# Reading a nanobody interface, swap by swap

The target is a Eubacteriales protein annotated as "Collagen triple helix repeat (20 copies)", possibly just one domain of it: MKCSDYCTQQTGCPGQQPCRRGPRGRNGRPGPPGPQGEPGPAGPQGPAGEQGPAGGTDDFLSAYATPPQTGADGTDLIFDRNGAVSGNAISHAANSPDVVLQEPGTYYVSFQASVSPGTGASVPASIRLYLTENGSEVAGASAVHTFTAQGTTAVLPFSQIVQVTDAPATLNVAAQGGSFVYGETNLSVVKIR

The starting binder is a 119-residue nanobody: QVKLEESGGGLVQAGRSLRLSCAASEHLSDYLAMGWFRQAPGKERESVAVISSDDGSTSYADSVKGRFTISRDNAKKTLYLQMNSLKPEDTAVYYCAAEDRRTVEFDSWGQGTQVTVSS

Predicted structure:
């Protein structure tokens, strides 16, 4: 009875021990090289190449806040939660101002917030929001508005391409100017490559 | 760097009017806002009127509301302050100022023009 037949018919092989032997003796000497055979016929055409990888971006994160929050000169905006998240290249903890880019690469960043003068703040009041990377302003990623009346609202949006060579890099949205209230706030980041 | 030059100040009787002008070396729309400020002797400089460059909305100090009107002529690079029903309390040096879009502060100032309102 062959060990292979026996084992295929049962969950355990009888005899408790696999067909184990002591160390094999010395390998027999190699036989002489055989004569070089003739090339075989060309094989069939290989299968068509594999389908290319799906296009698109696999790393993205949306950080947002909907309840009104107060802001002031020299402070960072807080995003209280995440929306859509994919991959590990972009991270954000709840109630954090920090969106962290964990990998080198090129990122698309889009921002908006609804902004009003702070309750009791004097008008005219000017509010500027701008993107920072590791505390340094990202050129072209800013929005500004002058409020001349209390109880008015403006949407302050910007977008930018950010190139990261040394990860991790922390993104923030910083504020400059008078005191304000912000809500309907979103920072969306997509890794392009 | 914008250069700002005020004109139109002078001595005027209470209840009369003056119009101040401010000539700018740059387009007014290059700035976030334009404004008129004043400083009376021994007092701090105060905002009088501000006009937003983007939408033309205006704001006034309570003490001048209904009497003063800020306006602009973008083609002439000129800011105006029409001052009606002048009072002795309006006596001050009046300054034209421009708010920088990046600093969000009034960083550029004229030399000022004296307005004196006599009883």
């Amino acid at each position: 009875m062959k060990c292979s037949d026996y084992c295929t018919q049962q969950t355990g092989c009888p005899g408790q021990q696999p067909c184990r032997r002591g160390p094999r003796g010395r390998n027999g000497r190699p036989g002489p090289p055989g004569p070089q055979g003739e090339p075989g016929p060309a094989g069939p055409q290989g299968p068509a190449g594999e389908q290319g990888p799906a296009g698109g971006t696999d790393d993205f994160l949306s950080a947002y806040a909907t309840p009104p929050q107060t802001g002031a000169d020299g402070t960072d905006l807080i995003f209280d939660r995440n929306g859509a998240v994919s991959g590990n290249a972009i991270s954000h903890a709840a109630n954090s101002p920090d969106v962290v880019l964990q990998e080198p690469g090129t990122y698309y960043v889009s921002f908006q917030a609804s902004v009003s003068p702070g309750t009791g703040a004097s008008v005219p009041a000017s509010i500027r929001l701008y993107l920072t990377e590791n505390g340094s302003e990202v050129a072209g990623a800013s929005a500004v508005h002058t409020f001349t009346a209390q109880g008015t609202t403006a949407v302050l949006p910007f977008s930018q391409i950010v190139q990261v060579t040394d990860a991790p890099a922390t993104l923030n949205v910083a504020a400059q100017g008078g005191s304000f209230v912000y809500g309907e706030t979103n920072l969306s980041v997509v890794k392009i490559r | 760097q914008v250069k700002l030059e005020e004109s139109g100040g002078g001595l005027v009787q209470a209840g009369r009017s003056l119009r101040l002008s401010c000539a700018a070396s740059e387009h007014l729309s290059d700035y976030l806002a334009m404004g008129w400020f004043r400083q009376a002797p021994g007092k701090e400089r105060e905002s009088v009127a501000v006009i937003s460059s983007d939408d033309g909305s205006t704001s006034y100090a309570d003490s001048v509301k209904g009497r003063f009107t800020i306006s602009r002529d973008n083609a002439k690079k000129t800011l105006y302050l029409q001052m009606n029903s002048l009072k002795p309390e309006d006596t001050a040096v009046y300054y034209c100022a421009a708010e920088d879009r990046r600093t969000v502060e009034f960083d550029s100032w004229g030399q000022g023009t004296q307005v004196t309102v006599s009883s």

The site spans target strands carrying S126, R128, V144, H145, T146 and Q176, with P124, E137 and T148 in nearby loops. All three of the binder's variable loops, CDR1 to CDR3, reach it. Numbering is sequential along each chain, with no antibody scheme.

Every structure here is computed, and every effect on binding is a judgment from how a prediction model rates the interface, not a measurement. Each mutant is made from the best design so far and compared with it.

## The polar contacts of CDR3 and CDR2

R102L replaces a CDR3 arginine that forms a salt bridge with the target's E137 while lying near the like-charged R128. The mutant is predicted to bind worse, and the model cannot place it reliably. Leucine removes the repulsion but also the salt bridge, and its nonpolar side chain may suit this charged patch poorly.

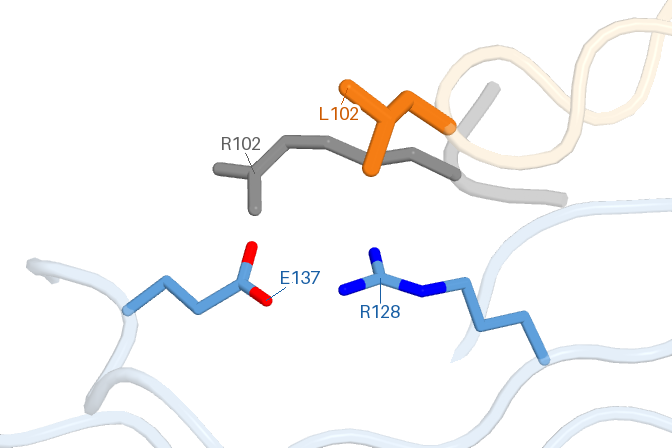
R102L near R128 and E137, with the old side chain gray, the new one orange and target residues blue. Throughout, dashed lines are the polar contacts of just the one model drawn; some don't hold up in repeat predictions, and the text doesn't count them.

R102D reverses the charge of the same arginine beside target residues R128 and E137. Predicted binding is again worse, with no dependable pose. Aspartate might attract R128, but it is short and could repel E137.

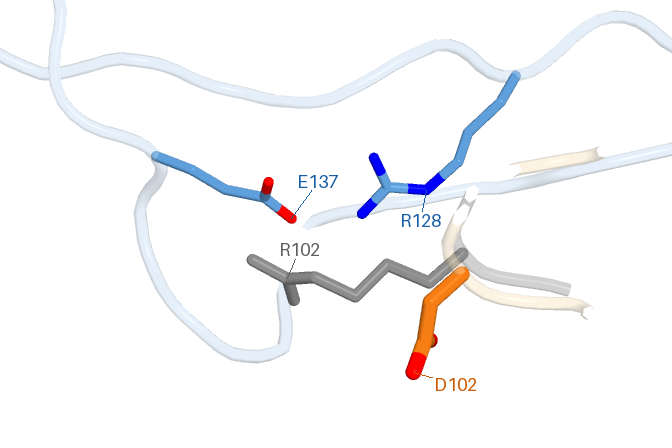
R102D overlaid on the earlier design's pose, with target R128 and E137.

D55N neutralizes a CDR2 aspartate that only grazes the target's H145. This mutant is predicted to bind worse, and its placement is uncertain. So faint a contact does not explain the result.

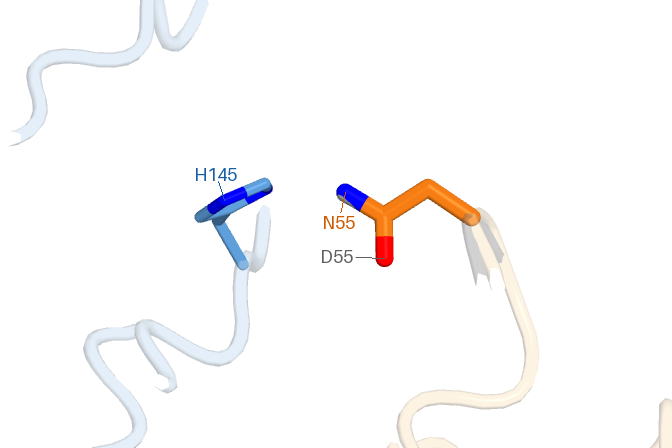
D55N overlaid on the earlier design's pose, with target H145.

T103Y changes a CDR3 threonine that has a backbone hydrogen bond with the target's Q176. The prediction is for worse binding, without a trustworthy pose. Tyrosine has the same backbone groups, so its bulk may be shifting the loop. The starting design remains the best so far.

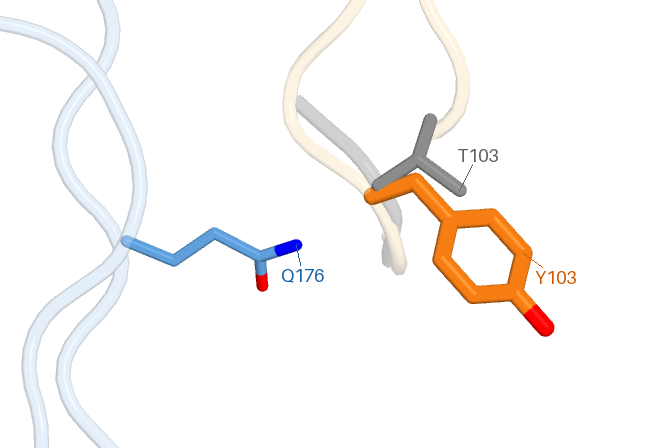
T103Y overlaid on the earlier design's pose, with target Q176.

## The strand from V144 to T146

L32V shortens a CDR1 leucine that rests against target residues V144, H145 and T146. The mutant is predicted to bind far better and becomes the best design so far. V32 still touches V144 and H145 and gains a backbone hydrogen bond with T146. Elsewhere, the binder's D54 now hydrogen bonds to H145, and its R101 meets V144. Contacts appear in all three loops, which suggests that the longer leucine holds the binder slightly off the strand.

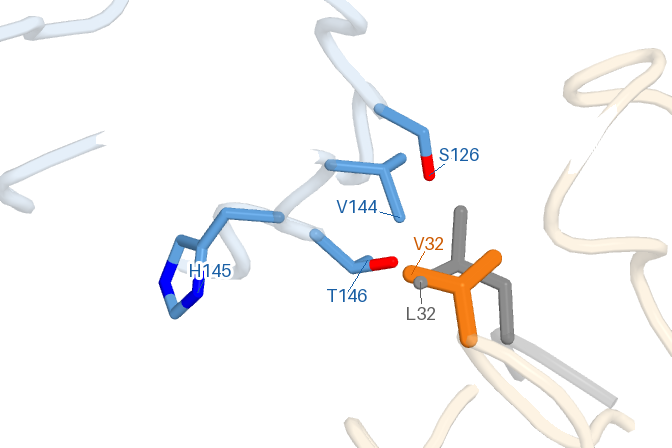
L32V with target S126, V144, H145 and T146.

S52P alters a CDR2 serine lying against the target's T146. It is predicted to bind worse. Proline touches both T146 and T148, but the binder loses V32's backbone bond with T146, A33's contact with T146 and R101's contact with V144. The rigid ring probably changes how the binder sits, so a local gain comes with losses in other loops.

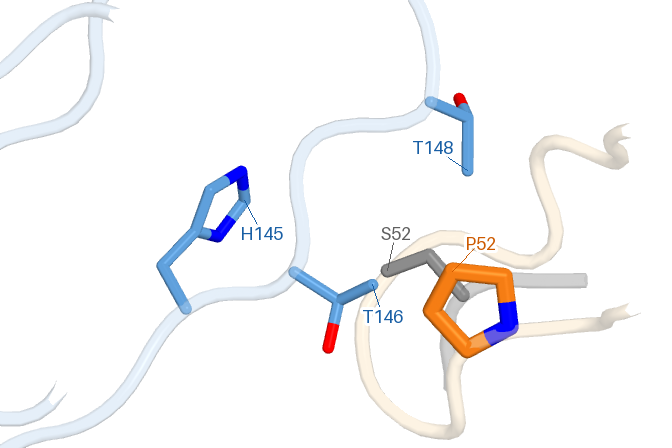
S52P with target H145, T146 and T148.

## CDR3 against S126, R128 and Q176

V104Y puts an aromatic ring in place of a valine nestled among the target's S126, R128 and Q176. Far worse binding is predicted, and no convincing pose emerges. The space is probably too small for tyrosine.

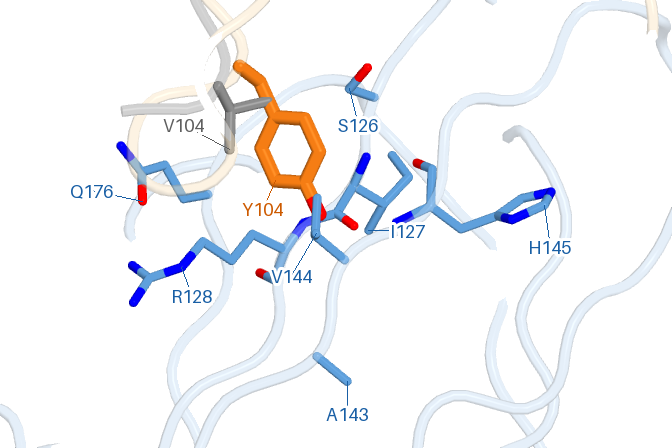
V104Y overlaid on the earlier design's pose, with target S126, I127, R128, A143, V144, H145 and Q176.

R102H revisits the CDR3 arginine. In the L32V design it has a backbone hydrogen bond with the target's R128 and sits near that residue's positive charge, without the E137 salt bridge. The mutant is predicted to bind about equally well and is not kept. Histidine lies against R128 and hydrogen bonds to it. A polar, mostly uncharged ring can apparently stand in here, so a full positive charge seems dispensable.

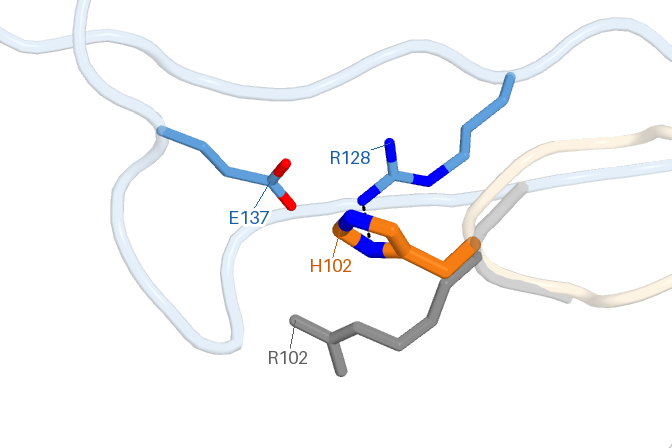
R102H with target R128 and E137.

V104I adds one carbon to the valine that touches target residues S126, R128 and Q176. This mutant is predicted to bind better, and the swap is carried forward alongside L32V. Isoleucine keeps the same partners, while the binder's S52 gains a hydrogen bond to the backbone of T146. It likely fills the space more fully while keeping valine's branched shape, without the bulk of tyrosine.

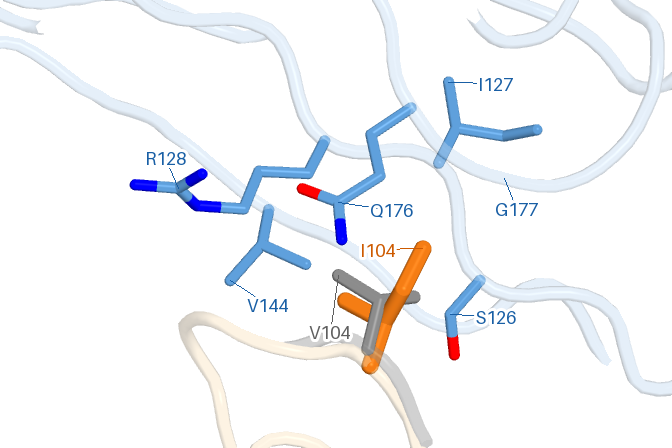
V104I with target S126, I127, R128, V144, Q176 and G177.

R102W is made in the L32V/V104I design. Here the arginine leans on the like-charged target R128, forms the salt bridge with E137 and has a backbone hydrogen bond with Q176. Predicted binding is far worse. Tryptophan touches R128 and E137 but makes neither polar bond, and the binder's R101 loses contact with V144. Since histidine is tolerated, the likely trouble is a large, mostly nonpolar ring that displaces the loop.

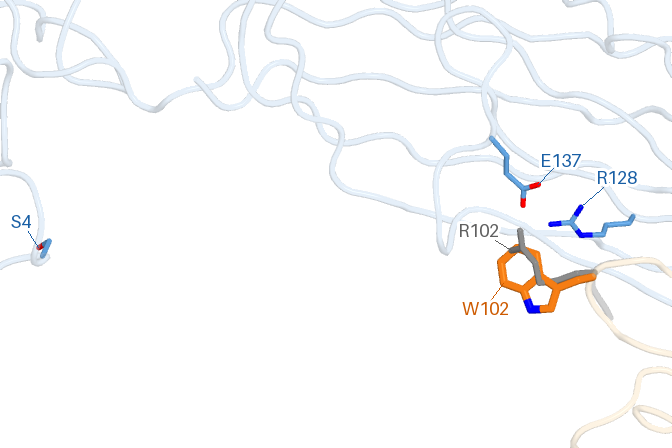
R102W with target S4, R128 and E137.

## CDR2 and CDR1 along P124, T146 and T148

S59T adds a methyl group to a CDR2 serine that contacts the target's P124 and T148. Predicted binding is essentially unchanged, so serine stays. Threonine keeps both contacts and hydrogen bonds to the backbone of T148. The binder's E99 gains a hydrogen bond to T146, while V32 loses its backbone bond there. These changes seem to cancel out.

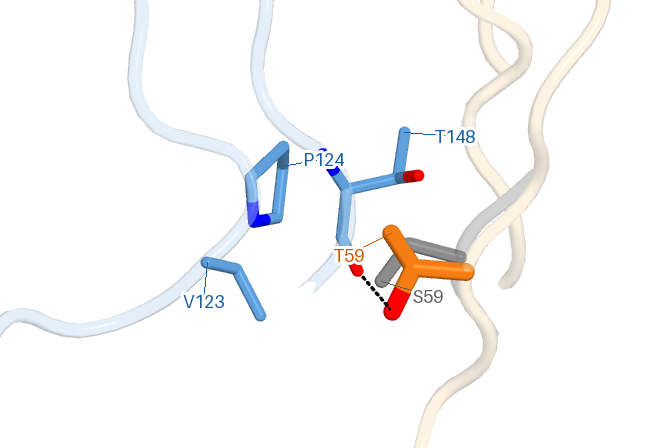
S59T with target V123, P124 and T148.

S59P puts proline in place of the same serine beside target P124 and T148. The mutant is predicted to bind far worse, and the model finds no reliable placement. Proline lacks a backbone NH and restricts the chain's angles, so it may distort this end of CDR2.

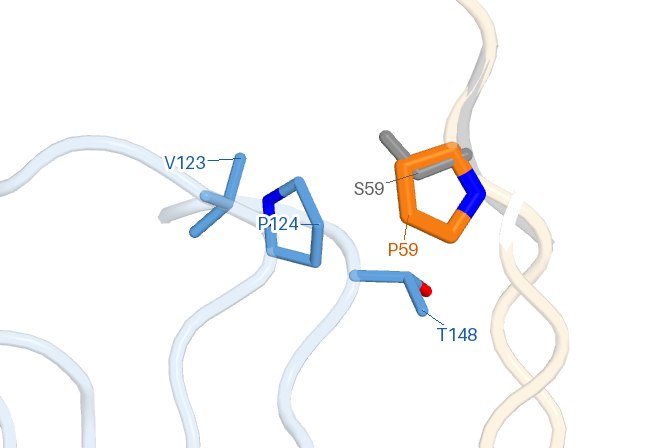
S59P overlaid on the earlier design's pose, with target V123, P124 and T148.

S52R replaces the serine that now both touches the target's T146 and hydrogen bonds to its backbone. The model predicts far worse binding and leaves the pose in doubt. A long, charged side chain probably cannot fit where a small hydroxyl reaches the target's main chain.

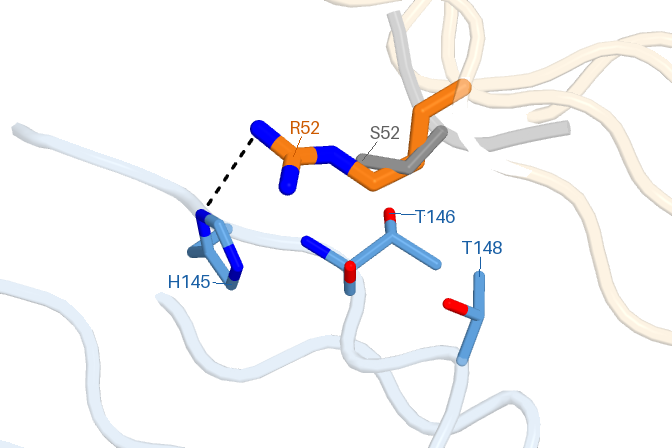
S52R with target H145, T146 and T148.

S52E tries a negative charge at this serine against target T146. It too is predicted to bind far worse, with no credible pose. Both charges fare badly, which points to size or the cost of burying a charge, whatever its sign.

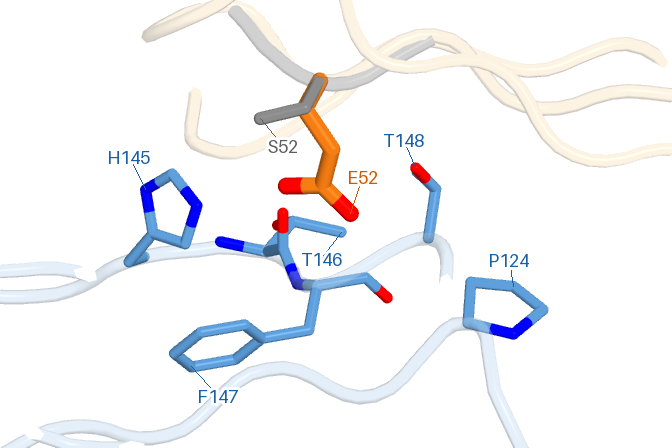
S52E overlaid on the earlier design's pose, with target P124, H145, T146, F147 and T148.

V32A trims the CDR1 valine that touches target V144, H145 and T146 and has the backbone bond with T146. The mutant is predicted to bind about the same, and valine is retained. Alanine keeps the V144 contact and the backbone bond but gives up the other packing. The binder's E99 gains a hydrogen bond to T146, and its S59 loses contact with P124. Leaving room for a close approach appears to matter more here than side-chain surface.

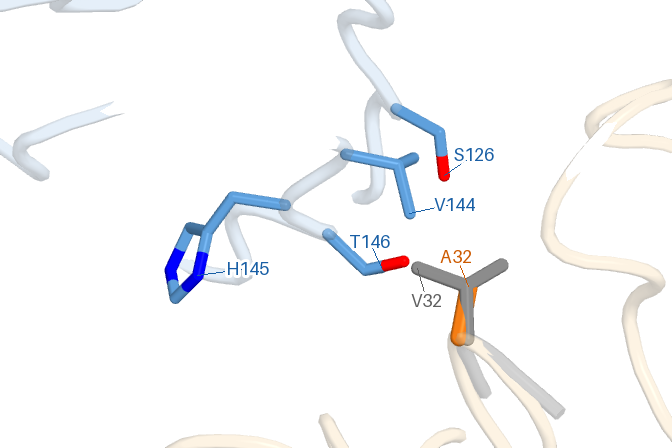
V32A with target S126, V144, H145 and T146.

S59G removes the serine side chain that meets the target's P124 and T148. Worse binding is predicted. Glycine only brushes T148 and no longer reaches P124. The lost contact, perhaps together with a looser backbone, is the likely cost.

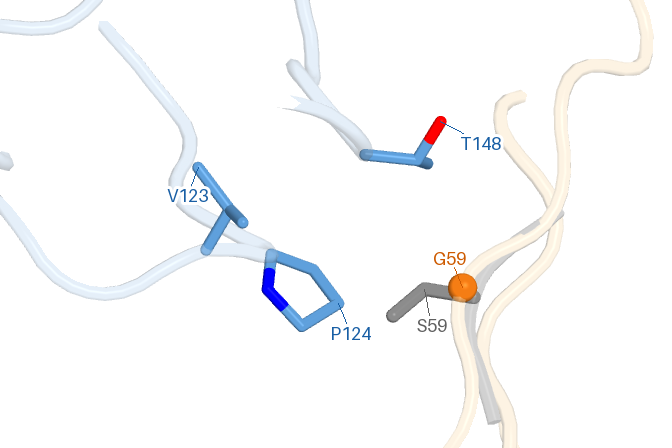
S59G with target V123, P124 and T148.

## What the target wants

The best design overall is L32V/V104I, which has a confidently modelled interface and is predicted to bind far better than the start: QVKLEESGGGLVQAGRSLRLSCAASEHLSDYVAMGWFRQAPGKERESVAVISSDDGSTSYADSVKGRFTISRDNAKKTLYLQMNSLKPEDTAVYYCAAEDRRTIEFDSWGQGTQVTVSS

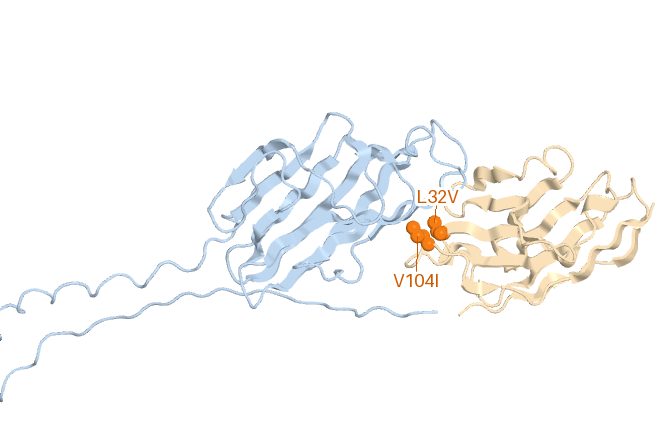
The final complex, with the target pale blue, the binder pale orange and the side chains that differ from the start as orange spheres.

The predictions favor a close fit to the target's V144–T146 strand. That calls for a small side chain at binder position 32, valine or alanine rather than leucine, and for serine at 52, where it can reach the T146 backbone. At 59, serine or threonine suits P124 and T148. In the final model, the binder's D54, S57 and E99 add hydrogen bonds to H145, T148 and S126 respectively, though no swap tests them.

In CDR3, the predictions favor a branched aliphatic side chain at 104 against the target's S126, R128 and Q176, with isoleucine ahead of valine. Position 102 does best with arginine or histidine, polar side chains that can engage E137 or R128. T103 and D55 are best left alone on the evidence of one swap each.

The predictions argue against tyrosine at 103 or 104, against leucine, aspartate or tryptophan at 102, against proline or long charged side chains at 52, and against proline or glycine at 59. The modelled gains on this surface come from adjusting a nonpolar side chain by a single carbon while preserving the polar contacts around it.